# Mutational analysis of a minibinder against a Sel1 repeat family protein

The target is a Sel1 repeat family protein.

Target sequence: MARFEINNAEHAGMGPQTITSDVFFQMGINHSIGRGVPADMVAAHMWFNLAAAQGNREAIRYRQEISQEMSASEIAEAQRHAREWLYRH

Starting minibinder sequence: MPLTPKEKADKEIEKFVEKVKKDIGKKNAEELKGALKFAFGYAAEKKDLSLMEVVREVALESLKKVDKKEFSEALDKVYEEYKEYLESQ

Computed backbone of the complex, before any changes:
């Protein structure tokens, strides 16, 4: 399988955050601290996963931090939610 | 055949993205389209109006540097269509 080339325009995630990754990242932050929504670490982890997939390096760090407060079943649930949305949409 | 509530809401996102495309570029616009369909859809599937308002505010903040009244108005139309999708479930 050919290597995925990330260094072109998609490398924008290595510089300033893309608009898309920032949307996901901010949703993650809001759920991790309960801003405008009840705090929900499963939801926060899901949003950080989506942001990280878009190249948001801060989302990788925040995901790691909240994972320390989550059970393995909660982390699996967050991953399942992200997969379900991606396959439905 | 008439569009489902979800299809109507997704088409409104496409209209919104076309309005912002000139200011954020074609690639960013396509990525934003996907992110907003996902985030608004997630809130609608959860039947969580407060979360939907958070998605709206996050989208506005992510576009703050282009600060045009027409973008906030177009996003309000997106919000209203996703609210109808939310209510249809």
């Amino acid at each position: 399988m050919a290597r995925f080339e990330i260094n072109n325009a998609e490398h924008a995630g290595m510089g300033p955050q893309t608009i898309t990754s920032d949307v996901f990242f901010q949703m993650g932050i809001n759920h991790s601290i309960g801003r405008g929504v009840p705090a929900d670490m499963v939801a926060a982890h899901m949003w950080f996963n989506l942001a990280a997939a878009q190249g948001n390096r801060e989302a990788i760090r925040y995901r790691q931090e909240i994972s320390q407060e989550m059970s393995a079943s909660e982390i699996a649930e967050a991953q399942r939610h992200a997969r379900e949305w991606l396959y439905r949409h | 055949m008439p569009l489902t509530p979800k299809e109507k809401a997704d088409k409104e996102i496409e209209k919104f993205v076309e309005k912002v495309k000139k200011d954020i570029g074609k690639k960013n616009a396509e990525e934003l389209k996907g992110a907003l369909k996902f985030a608004f859809g997630y809130a609608a599937e959860k039947k969580d109006l407060s979360l939907m308002e958070v998605v709206r505010e996050v989208a506005l903040e992510s576009l703050k540097k282009v600060d045009k009244k027409e973008f906030s108005e177009a996003l309000d139309k997106v919000y209203e269509e996703y609210k109808e999708y939310l209510e249809s479930q």

All structures and outcomes are computed predictions, with no laboratory measurement behind them.

## 1. Lys6His + Val58Trp

Predicted affinity is much lower with Lys6His + Val58Trp. Binder Val58, in helix 3, originally sits against target Val23, Gln26 and Met27, while Lys6, in helix 1, only grazes target His89. The variant cannot be placed reliably, but tryptophan is plausibly too large for the valine's site. The starting sequence remains the working design.

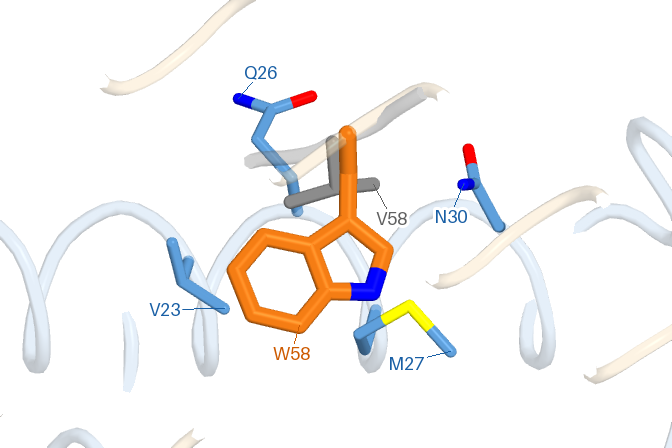
Val58Trp is shown with target Val23, Gln26, Met27 and Asn30, with the old side chain gray, the new one orange and target residues blue. Only one of the repeated predictions is pictured each time, with dashes for its possible hydrogen bonds; the text counts only contacts that most of the models share.

## 2. Lys6Arg + Phe38Arg

Lys6Arg + Phe38Arg is computed to be unfavorable. In the working design, Phe38 of binder helix 2 rests on a hydrophobic patch of target Phe24, Trp47, Leu50 and Trp85. A charged arginine probably suits that patch poorly, although no dependable complex emerges to show it.

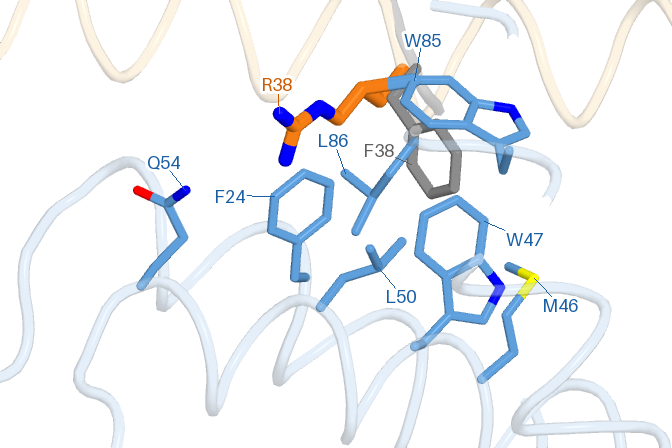
Phe38Arg is shown among target residues including Phe24, Trp47, Leu50 and Trp85.

## 3. Gly41Trp + Val54Glu + Ser62Arg

With Gly41Trp + Val54Glu + Ser62Arg, predicted affinity is far lower. Beforehand, binder Val54 contacts target Met27, Asn30, Gly36 and Val37, binder Ser62 hydrogen-bonds to target Asp22, and binder Gly41 brushes target Trp85. All three replacements add bulk, so crowding is a possible cause, but the new arrangement is uncertain.

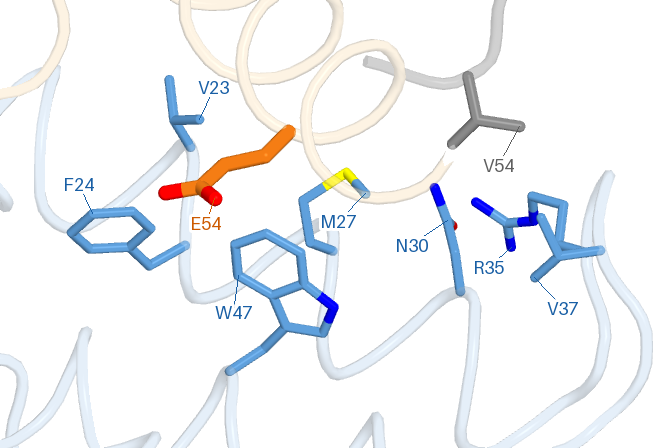
Val54Glu is overlaid on the earlier design's pose, near target Met27, Asn30, Arg35 and Val37.

## 4. Gly34Arg + Gly41Arg + Tyr42Phe

The helix 2 variant Gly34Arg + Gly41Arg + Tyr42Phe has lower predicted affinity. Binder Tyr42 lies against target Met46, Trp47 and Trp85, whereas the glycines make little contact. Either the lost hydroxyl or the two long, charged side chains could be responsible; the modelled complex is too uncertain to say.

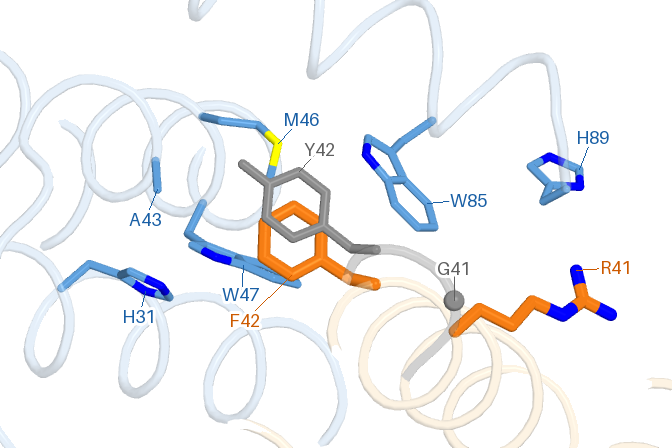
Tyr42Phe and Gly41Arg are shown near target Met46, Trp47, Trp85 and His89.

## 5. Glu31Ser + Val55Asp

Glu31Ser + Val55Asp is computed to be unfavorable, and its binding geometry is unresolved. Binder Glu31 makes a backbone hydrogen bond to target Thr20, which serine could in principle keep. The likelier cost is in helix 3, where a carboxylate replaces binder Val55 beside the nonpolar target Met27.

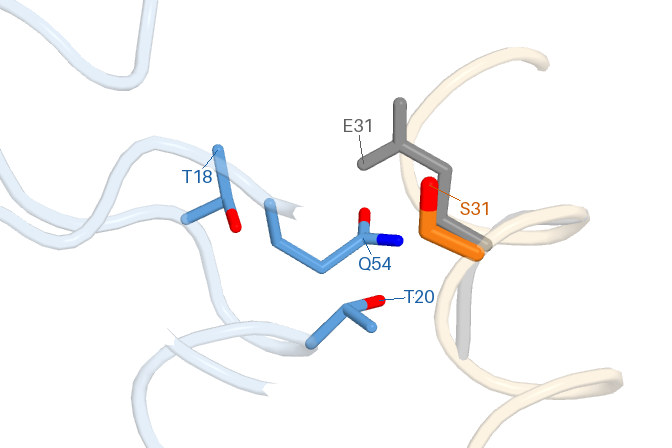
Glu31Ser is overlaid on the earlier design's pose, with target Thr18, Thr20 and Gln54.

## 6. Tyr42Trp

Predicted affinity is higher with Tyr42Trp. The new binder side chain keeps target Met46 and Trp47 and exchanges Trp85 for Ala43, while binder Val54 loses contact with target Met27. The gain belongs to this single mutation, probably because the larger indole covers the hydrophobic surface more fully. The variant becomes the working design.

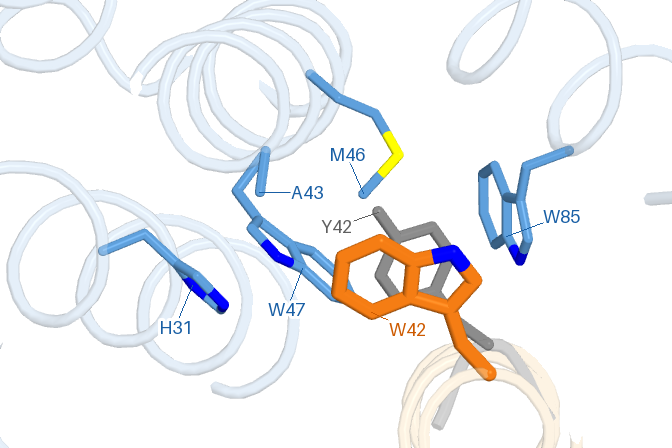
Tyr42Trp is shown with target His31, Ala43, Met46, Trp47 and Trp85.

## 7. Ala35Gly + Phe38Gly

Ala35Gly + Phe38Gly gives much lower predicted affinity. In the working design, binder Ala35 meets target Thr20 and Phe24, and binder Phe38 now covers target Met46, Trp47, Leu50 and Trp85. Glycine removes both side chains and may destabilize helix 2, which would explain why no credible complex is found.

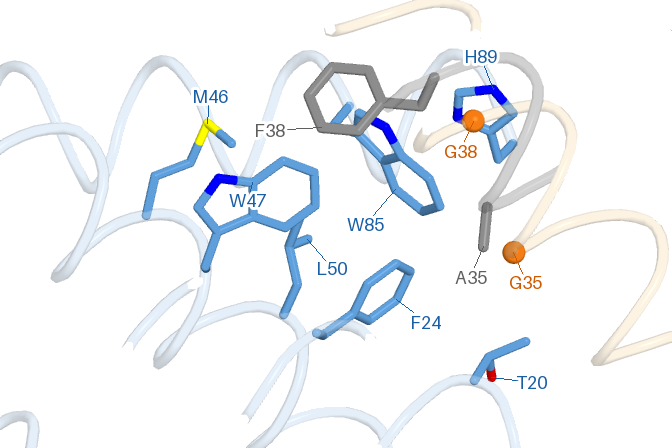
Phe38Gly and Ala35Gly are shown near target Thr20, Phe24, Trp47, Leu50 and Trp85.

## 8. Leu32Ala + Ala39Leu

The pair Leu32Ala + Ala39Leu is computed to be unfavorable. Binder Ala32 retains the contact with target Ile19 and the backbone hydrogen bond to Thr20. Binder Leu39 engages target Phe24 and Trp47, where alanine only skimmed Trp47.

Other contacts shift as well. Binder Phe38 leaves target Met46 and Leu50 for His89, and binder Leu63 loses target Ile19, while binder Asn28 and Val54 gain target Thr18 and Met27, respectively. The larger Leu39 may push Phe38 off its patch, though the shorter Ala32 could also contribute.

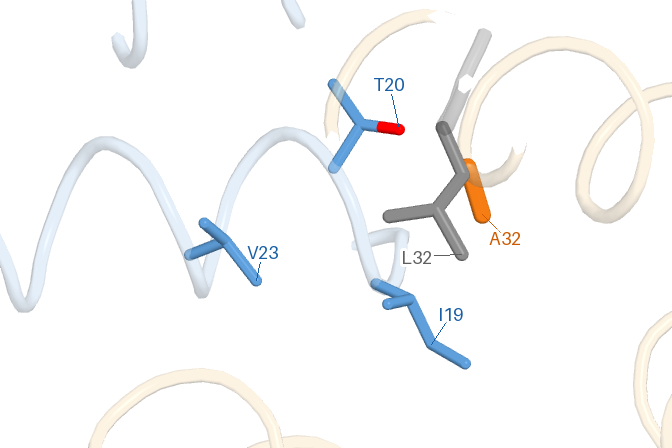
Leu32Ala is shown with target Ile19, Thr20 and Val23.

## 9. Val54Leu + Val58Tyr

For Val54Leu + Val58Tyr, predicted affinity is far lower. Binder Val54 had touched target Asn30, Gly36 and Val37, and binder Val58 target Val23, Gln26 and Met27. The new contacts cannot be assigned, but as in variant 1, a large aromatic may overfill the space at position 58.

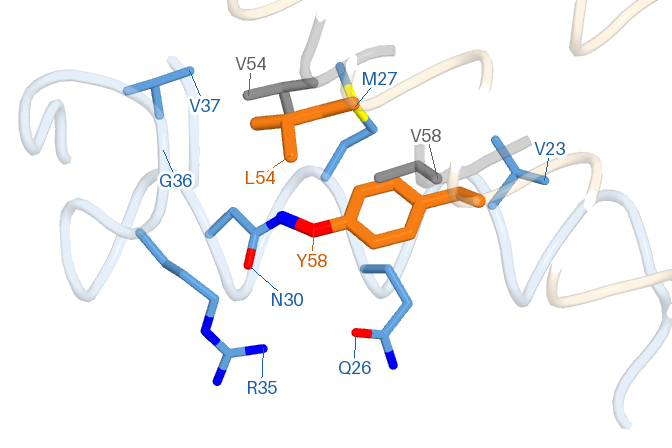
Val58Tyr and Val54Leu are shown near target Val23, Gln26, Met27, Asn30 and Val37.

## 10. Gly34Arg + Phe38Arg

Gly34Arg + Phe38Arg is computed to be strongly unfavorable, with no well-defined complex. Binder Gly34 scarcely reaches target Trp85, whereas binder Phe38 occupies the target patch around Trp47 and Leu50. Replacing that ring with a charge is again the probable cost, although Arg34 may add to it.

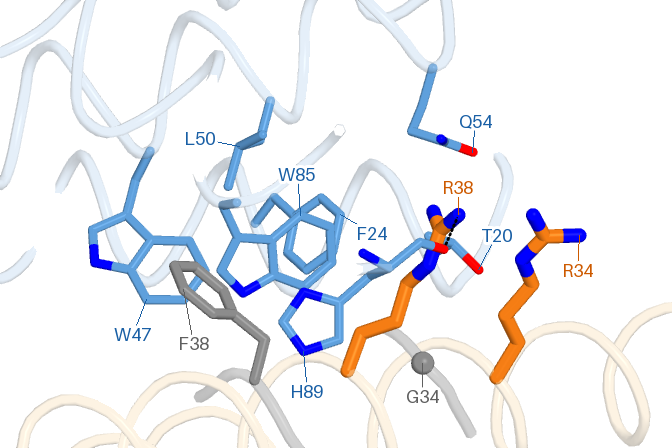
Phe38Arg and Gly34Arg are shown near target Phe24, Trp47, Leu50 and Trp85.

## 11. Ala35Thr + Phe38Tyr + Val58Glu

Predicted affinity is much lower for Ala35Thr + Phe38Tyr + Val58Glu. The three original binder residues meet largely nonpolar surfaces, around target Phe24, Leu50 and Val23, respectively. Each mutation adds a polar group that may be costly to bury, but no trustworthy geometry is available to check this.

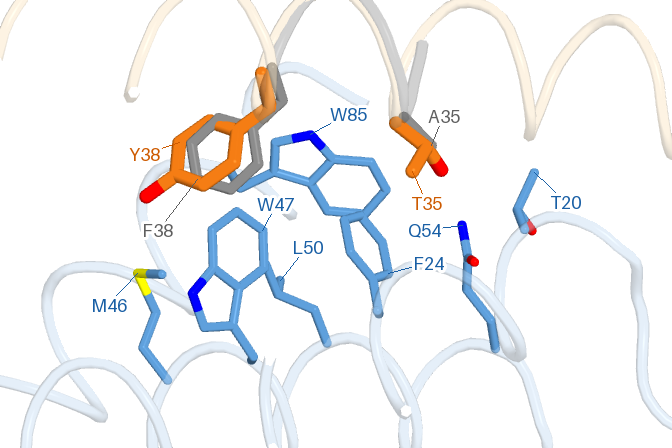
Phe38Tyr and Ala35Thr are shown near target Thr20, Phe24, Trp47 and Leu50.

## 12. Val54Asn + Ala59Leu + Ser62Ala

Val54Asn + Ala59Leu + Ser62Ala is computed to be favorable and becomes the working design. Like the valine, binder Asn54 touches target Asn30 and Val37, and it adds hydrogen bonds to target Asn30 and the Arg35 backbone. Binder Leu59 just reaches target Val23, while binder Ala62 gives up the hydrogen bond to target Asp22. The new amide, pairing with polar groups that valine cannot satisfy, is the likeliest source of the gain, though it is not tested alone.

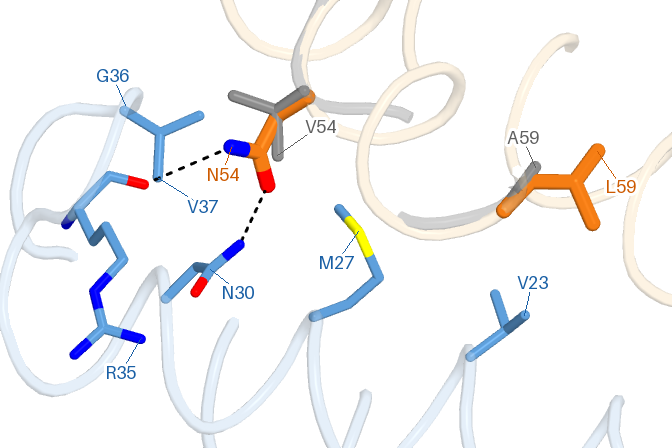
Val54Asn and Ala59Leu are shown near target Val23, Asn30, Arg35 and Val37.

## 13. Leu51Ala + Ala62Ser

With Leu51Ala + Ala62Ser, predicted affinity is much higher. Binder Ser62 restores the hydrogen bond to target Asp22. Binder Leu51 had leaned on target Val37; alanine only grazes Val37, Met27 and His31, and binder Trp42 picks up target His31 and Ala43. Trimming position 51 may let the indole settle closer, but that effect cannot be separated from the restored bond. Both mutations are carried forward.

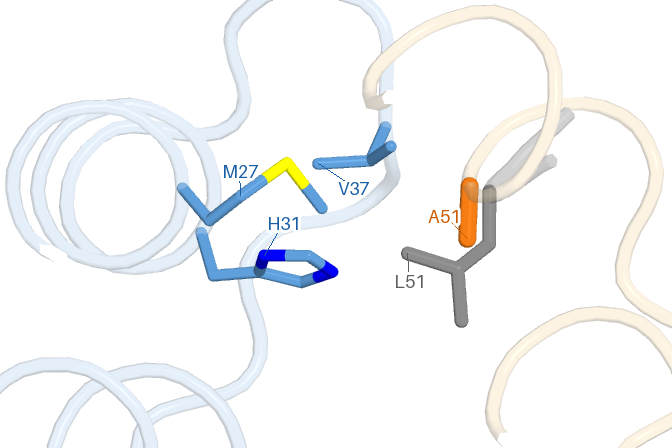
Leu51Ala is shown with target Met27, His31 and Val37.

## 14. Val66Asp

Val66Asp leaves predicted affinity essentially unchanged. This binder loop position has no persistent target contact as either valine or aspartate, which probably explains why a charge is tolerated. The working design keeps Val66.

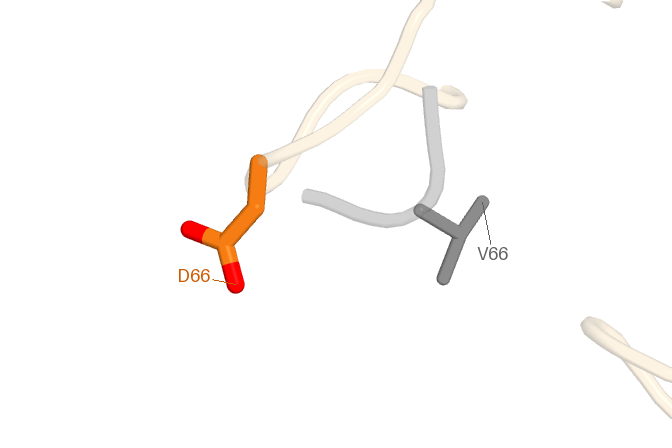
Val66Asp is shown with the old binder overlaid on the new pose and no target residue near enough to draw.

## 15. Phe38Arg + Asn54Glu + Ser62Ala

Phe38Arg + Asn54Glu + Ser62Ala is computed to be highly unfavorable. Binder Arg38 touches target Trp85 and His89 but abandons Met46, Trp47 and Leu50. Binder Glu54 still bonds to target Asn30 but not to the Arg35 backbone, perhaps because a carboxylate cannot donate a hydrogen bond. Binder Ala62 loses the bond to target Asp22, and binder Trp42 trades target His31 and Ala43 for Trp85. Any of these losses could contribute.

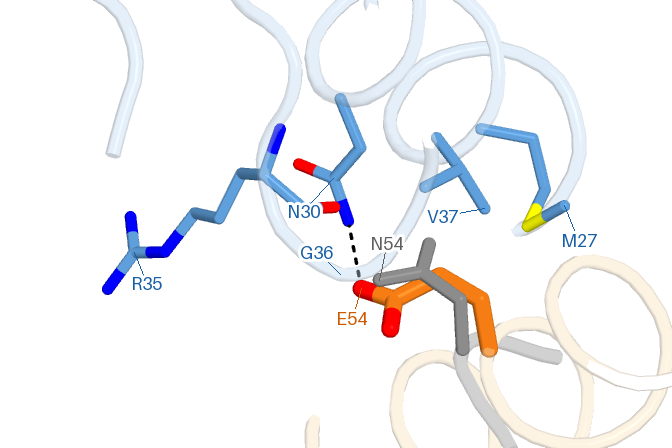
Asn54Glu is shown with target Met27, Asn30, Arg35, Gly36 and Val37.

## 16. Ala39Val + Asn54Phe

Ala39Val + Asn54Phe has far lower predicted affinity. Binder Phe54 stays against target Met27, Asn30 and Val37 but forms neither of asparagine's hydrogen bonds. Binder Val39 adds target Phe24 and Met27 to its Trp47 contact, binder Leu59 gains target Val23, and binder Trp42 loses target Ala43. The extra nonpolar contact apparently cannot replace the polar bonds, and bulk at position 39 may itself be harmful.

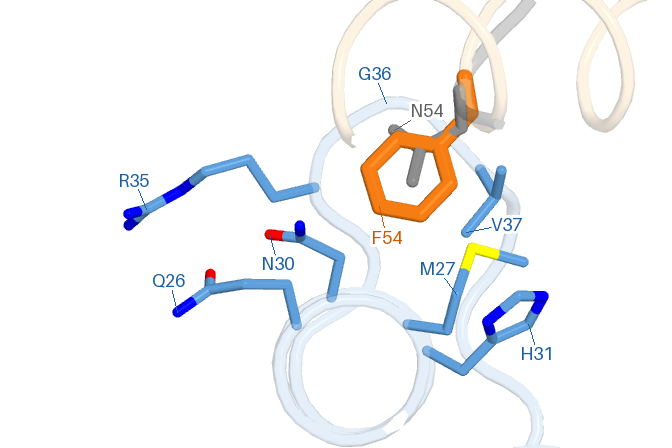
Asn54Phe is shown near target Met27, Asn30, Arg35 and Val37.

## 17. Trp42Tyr + Ser62Phe

Predicted affinity is much lower with Trp42Tyr + Ser62Phe. Binder Tyr42 keeps target Met46 and Trp47 but loses His31 and Ala43. Binder Phe62 lies against target Asp22, Val23 and Gln26 without serine's hydrogen bond, and binder Leu63 loses target Ile19. The result agrees with the preference for tryptophan in variant 6, although both mutations may matter.

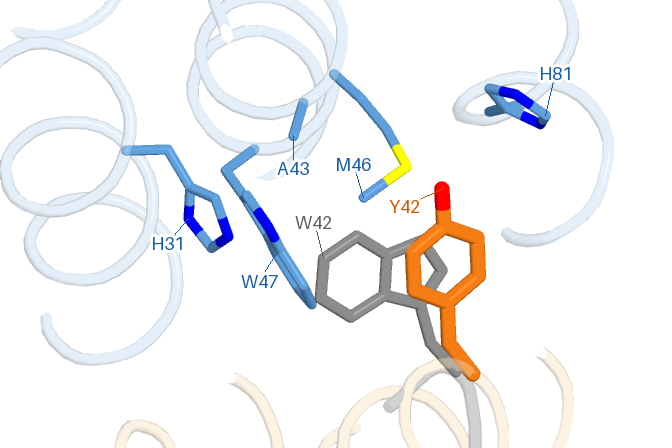
Trp42Tyr is shown near target His31, Ala43, Met46 and Trp47.

## Final design and target preferences

The best design is variant 13, which differs from the start by Tyr42Trp + Leu51Ala + Val54Asn + Ala59Leu. Its predicted affinity is much higher than that of the starting design, and its interface is modelled with confidence.

Final sequence: MPLTPKEKADKEIEKFVEKVKKDIGKKNAEELKGALKFAFGWAAEKKDLSAMENVREVLLESLKKVDKKEFSEALDKVYEEYKEYLESQ

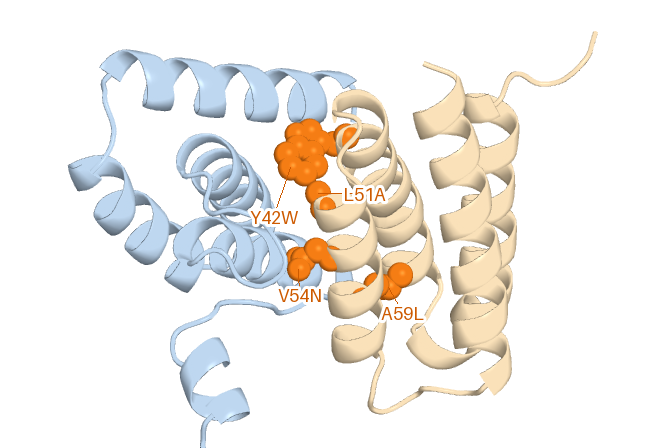
The final complex is shown with the target pale blue, the binder pale orange and side chains that differ from the start as orange spheres.

On binder helix 2, the predictions favor two aromatic anchors: Phe38 against target Met46, Trp47, Leu50 and Trp85, and Trp42 against target His31, Ala43, Met46 and Trp47. Alanines at positions 35 and 39 accompany them, while binder Ile24, Leu32 and Leu63 gather around target Ile19.

On helix 3, they favor compact side chains. Binder Asn54 hydrogen-bonds to target Asn30 and the Arg35 backbone, and binder Ser62 to target Asp22. Valines at binder positions 55 and 58 cover target Met27, and position 51 is a small alanine.

The predictions disfavor charge or glycine at binder position 38, larger residues at 39, aromatics at 54, 58 or 62, and acids at 54, 55 or 58. These cautions come from combined mutations, so each is an inference about the individual position.